# Designing a minibinder against D-aminoacyl-tRNA deacylase

The target was D-aminoacyl-tRNA deacylase from Streptococcus gordonii.

Target sequence: MKIVIQRVKQAQVSIENQIHNKISSGLLLLVGVGPDDGPDDLDYAVRKIVHMRIFSDQEGKMNLSVKDIEGEILSISQFTLHADTKKGNRPAFVKAAPPELASRLYDEFNQLLAQEVPTKMGIFGADMQVELINDGPVTIILDTKNRREEV

Starting binder sequence: SEEERERERVRAELDAVFKELAPLMAEASVDPNARVRLTFKRNPDPDSPFPNILVAVEVEILPR

Every structure and outcome here is a computed prediction, and none rests on a binding measurement.

## The helix and the two strands

The first variant combined R7F and D15E in the binder's helix with F40L in its first strand. R7 and D15 had formed salt bridges with target D36 and K2, while F40 lay against target I76, Q78, M128 and V130. The modelled interaction got weaker. Both salt bridges disappeared, and leucine kept only the contacts with target M128. Either loss could have mattered. The starting design remained the parent sequence, meaning the best so far and the base for the next edits.

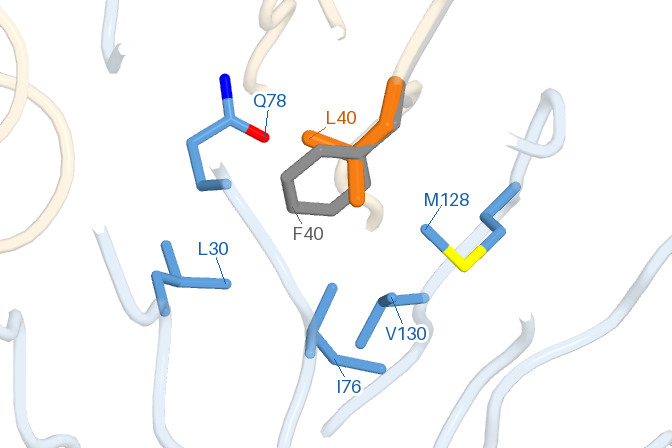
F40L beside target I76, Q78, M128 and V130, with the old side chain in gray, the new one in orange and target residues in blue. These views use one predicted model apiece and draw its polar contacts as dashes; the text counts only contacts that most of the models share.

Next came S48F in a binder loop, with N52S and I53W in the second strand. S48 had no steady partner, N52 rested on target G125, and I53 on target F79. The set was predicted to be neutral and was not kept. Tryptophan spread across target F79, T80, L81 and P99, but serine hardly reached G125 and binder F50 left P99, so gains and losses may have cancelled.

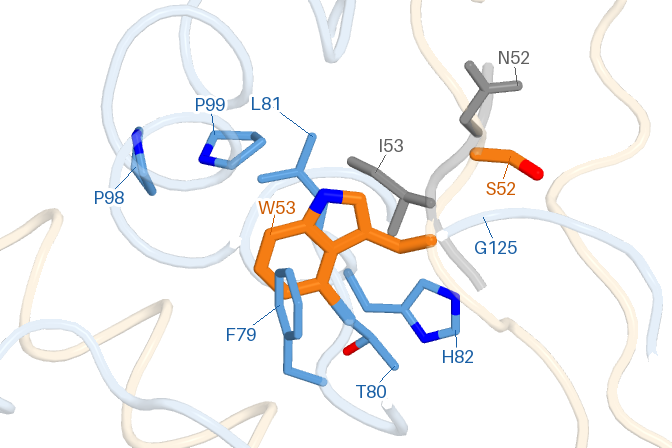
I53W and N52S near target F79, T80, L81, P99 and G125.

V55T changed a second-strand valine that only grazed target L81 and P91. It came out level in the prediction, leaving the parent sequence in place. Threonine settled against target L81, and its similar shape probably made the swap easy.

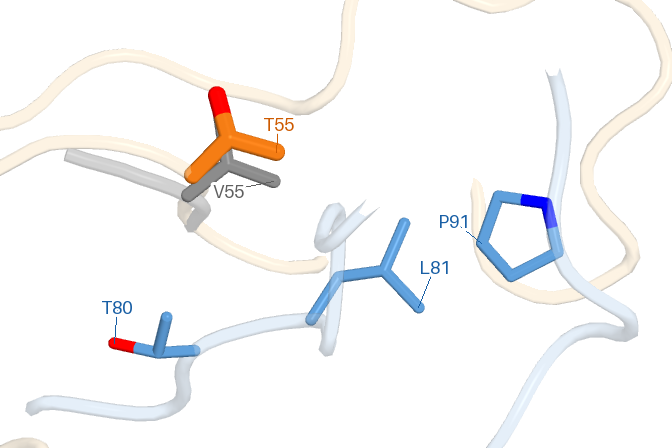
V55T with target T80, L81 and P91.

Another variant joined A34F, F40I and F50L. Binder A34 had made a backbone hydrogen bond with target N134, F40 occupied the patch around target I76 and V130, and F50 touched target P99. These edits were expected to hurt and were dropped. No reliable bound arrangement emerged. Crowding at position 34 or lost aromatic packing could explain it, but the effects could not be separated.

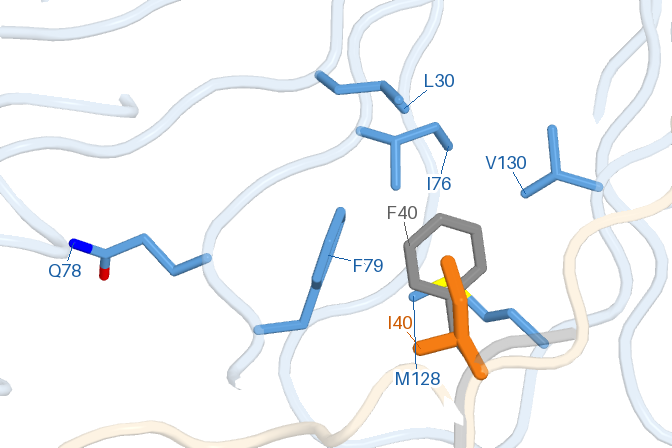
F40I among target L30, I76, Q78, M128 and V130.

V36R, F40V and N43M followed. Binder V36 had packed against target L132 and paired with its backbone, F40 did likewise with target M128, and the loop residue N43 had no lasting contact. The combination was predicted to be deleterious and was discarded. Again the binder could not be placed with confidence. Putting a charge at one greasy site while shrinking another may have undermined the strand pairing.

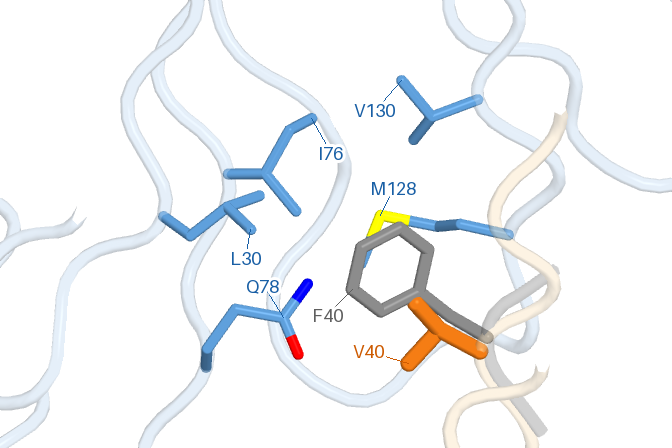
F40V among target L30, I76, Q78, M128 and V130.

L54V shortened a second-strand leucine that brushed target S77 through L81, as well as A126. Predicted binding stayed about the same, and so did the parent sequence. Valine rested on target Q78, while binder F50 lost target P99. Such a loosely engaged leucine apparently had little to lose.

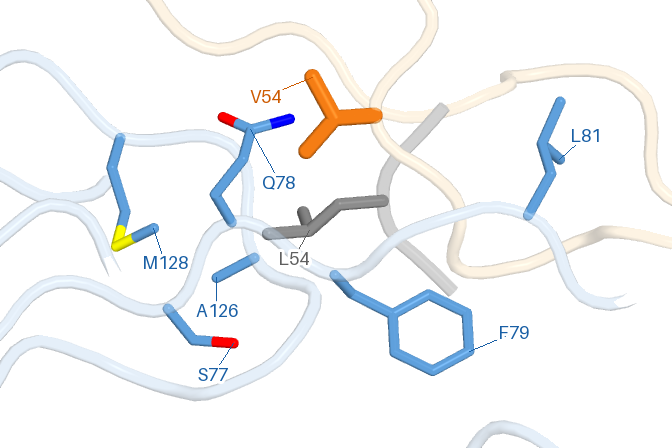
L54V near target S77, Q78, F79, L81 and A126.

M25G, L54H and V57Q were tried together. In the helix, M25 had leaned on target V4, Q6 and L30; L54 made its glancing contacts, and V57 skimmed target Q78. This variant came out behind in the prediction and was set aside. Its placement on the target was uncertain. Glycine removes a side chain and tends to destabilize helices, making M25G a plausible cause, though the polar strand edits could also have contributed.

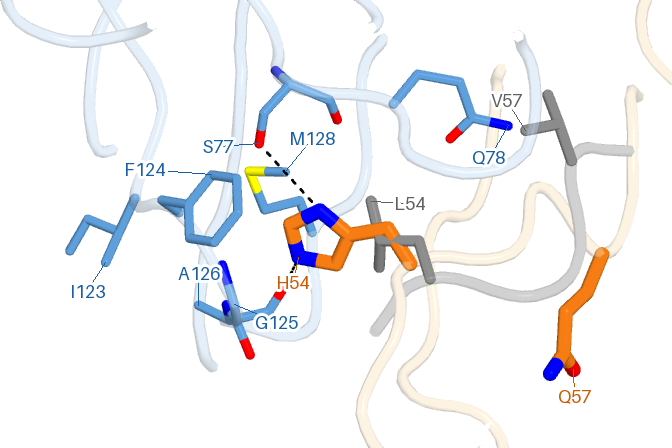
L54H and V57Q near target S77, Q78, F124, G125 and A126.

## The helix's charged side chains

E13I replaced a binder glutamate lying against target H82. The edit was predicted to be neutral and was not adopted. Isoleucine found no steady partner, and binder L21 lost touch with target V4, suggesting that neither contact was decisive in this parent sequence.

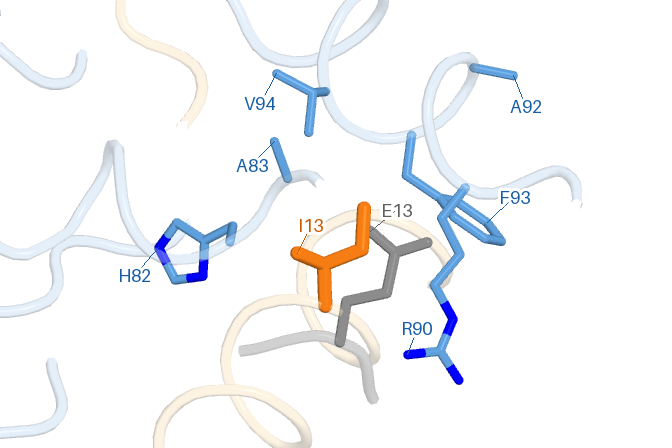
E13I near target H82, A83 and F93.

R11K altered the binder arginine that formed a salt bridge with target D36. The modelled interaction was essentially unchanged, so arginine stayed. Lysine preserved the bridge and packed against target P35 and D36. Either positive side chain seemed to serve.

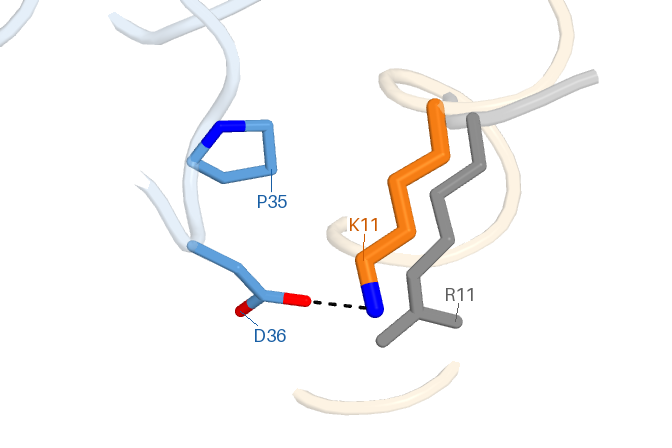
R11K with target P35 and D36.

D15N removed the charge from the binder aspartate paired with target K2. It was expected neither to help nor to hurt, and was not retained. Asparagine hydrogen-bonded to the same lysine, which may have compensated for the missing salt bridge.

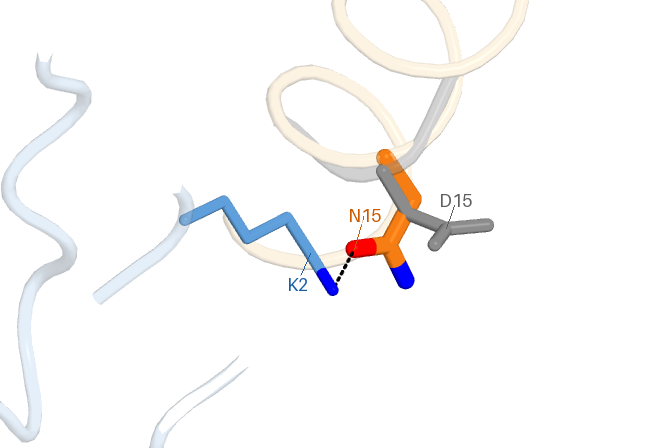
D15N beside target K2.

## The first strand and its neighbours

A34S added a hydroxyl at the start of the binder's first strand, where alanine had bonded to target N134 through its backbone. The edit was predicted to improve binding and entered the parent sequence. Serine kept that bond and added another to N134. Binder A26 also gained contact with target T139, although binder D31 lost its backbone bond to N134. A small hydrogen-bonding side chain probably suited this polar neighbour.

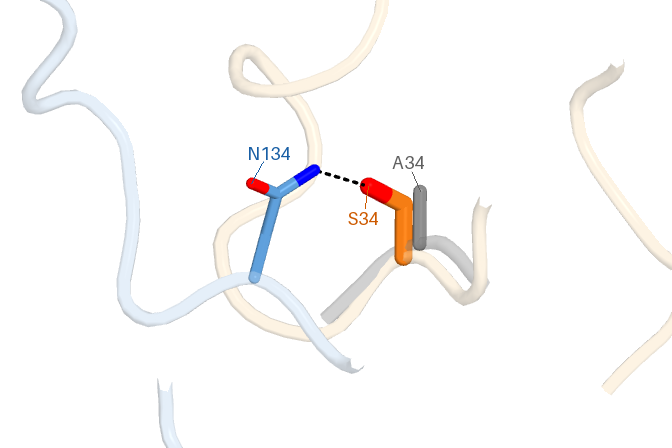
A34S beside target N134.

The next variant carried E13N, S29T and P32A. Binder E13 had touched target H82, S29 hydrogen-bonded to target T139, and the loop residue P32 packed and bonded against target G136. The prediction put it level with the parent sequence, which stood. Threonine kept T139 and added contacts with target Q6 and N134, but binder S34 lost its extra bond. Alanine retained only the backbone bond, and asparagine just grazed target T80. The net result looked like an even trade.

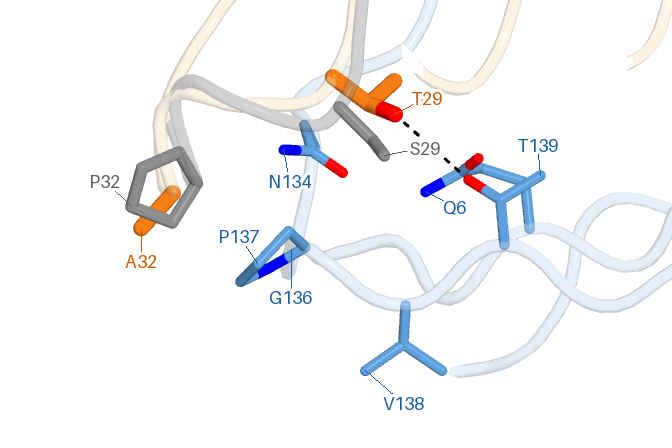
S29T and P32A near target Q6, N134, G136 and T139.

K41R changed a first-strand lysine that scarcely reached target D127. It was predicted to be neutral and was left out. Arginine remained just as peripheral, forming no steady salt bridge despite the nearby acid.

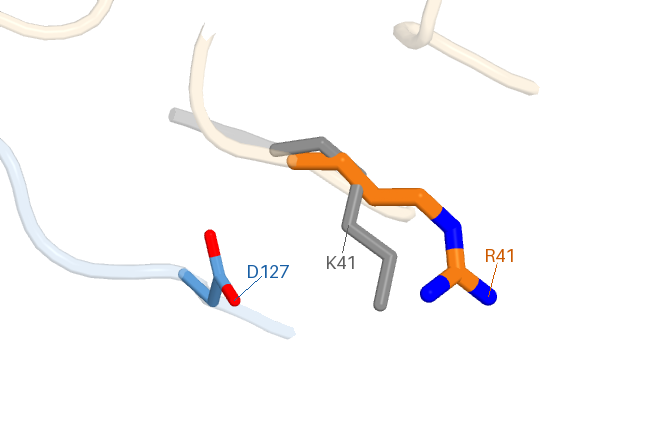
K41R near target D127.

T39I replaced a first-strand threonine in faint contact with target M128 and Q129. The modelled interaction got much stronger, and this became the parent sequence. Isoleucine packed against target Q129. Farther away, binder F18 gained target L30 and V31, and E13 bonded to target T80, while V10, P32 and N33 lost contacts. Isoleucine favors strands and offers more nonpolar surface than threonine, so it may have helped seat the whole binder; the one local contact hardly explains so large a gain.

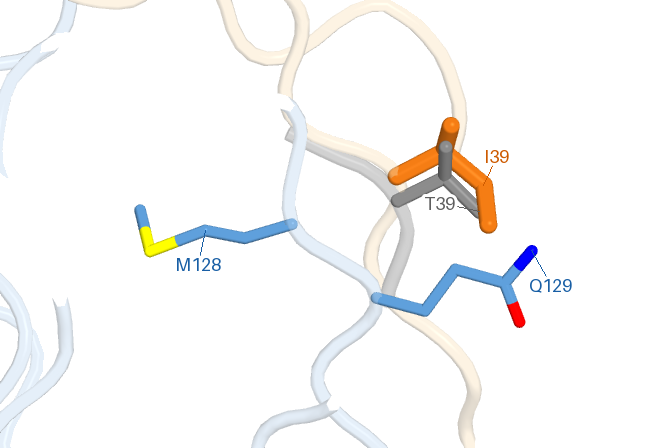
T39I with target M128 and Q129.

V10I and K19E in the helix were then combined with V36I. Binder V10 was only brushing target P35 and F93, K19 had no steady partner, and V36 packed and paired with target L132. The trio came out ahead in the prediction, and all three edits were carried forward. I10 now packed on P35 and F93, I36 extended its reach to target N134, and E19 stayed unengaged. The larger side chains may have filled small gaps, but no edit was tested alone.

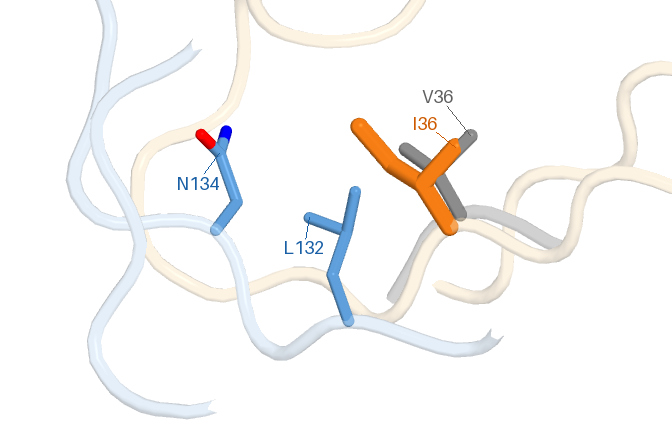
V36I with target L132 and N134.

## Nonpolar contacts of the helix and second strand

F18M came with K41R and V59I. The ring of binder F18 had nestled among target K2, I3, V4, L30, V31 and G32, whereas K41 scarcely met target D127 and V59 had no stable contact. The variant was predicted to impair binding severely and was rejected. Methionine kept only K2 and I3, and the other two positions stayed peripheral. Since K41R had been neutral earlier, losing the broad aromatic ring was the likeliest cause, although V59I was not ruled out.

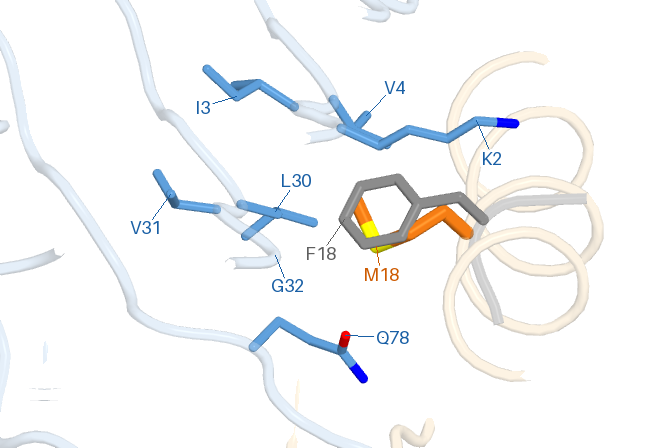
F18M among target K2, I3, V4, L30, V31 and G32.

L54I rearranged a binder leucine that by now packed on target F79 and L81 and shared a backbone hydrogen bond with target T80. The modelled interaction got far weaker, so leucine stayed. Isoleucine lost those contacts and merely skimmed target A126, while binder E13 and V17 both left T80. Valine, which also branches next to the backbone, had been tolerated when this position was loosely engaged. Once the strand sat snugly, leucine's shape apparently mattered.

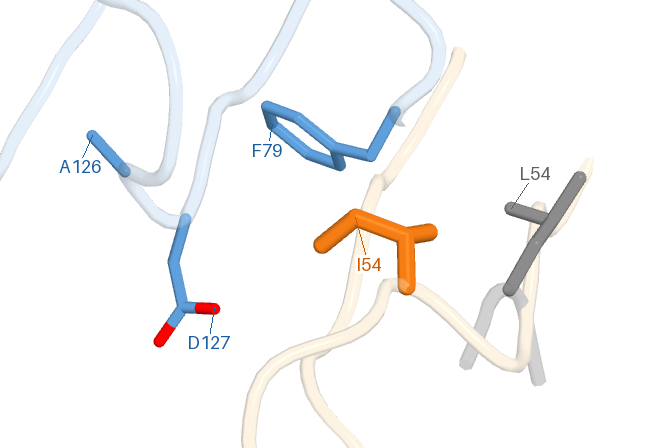
L54I near target F79, A126 and D127, with the old binder laid onto the new pose.

## What this target wants from a binder

The best design carried V10I, K19E, A34S, V36I and T39I. It came out far ahead of the start in the prediction, with a confidently modelled interface.

Final binder sequence: SEEERERERIRAELDAVFEELAPLMAEASVDPNSRIRLIFKRNPDPDSPFPNILVAVEVEILPR

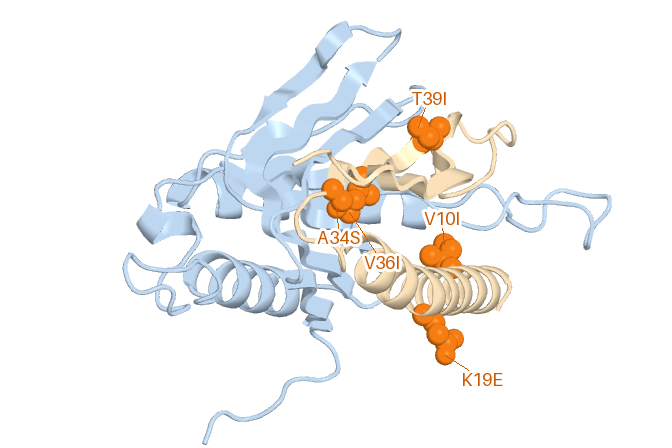
The whole final complex, with the target in pale blue, the binder in pale orange and side chains that differ from the start as orange spheres.

The predictions favor a binder strand that pairs with the backbone of target M128, V130, L132 and N134. Along it, they favor a small hydrogen-bond donor at binder position 34 and nonpolar side chains at 36, 38, 39 and 40. Isoleucine at 39, against target Q129, gave the largest predicted gain. Every variant that replaced F40 fell behind, though each carried other edits.

On the helix, the models favor an aromatic F18, with L21 and M25 helping to cover target V4 and L30, and I10 against target P35 and F93. Binder R7 and R11 supply positive charge for target D36, while either aspartate or asparagine at 15 suits target K2. The second strand is predicted to do best with leucine at 54, packed on target F79 and L81 and bonded to the backbone of T80.

The predictions argue against isoleucine at binder position 54 and, less directly, against smaller side chains at 18, 25 and 40, bulk at 34 or charge at 36. They also favor rechecking a tolerant position whenever the binder shifts, because a glancing contact in one parent sequence can become central in another.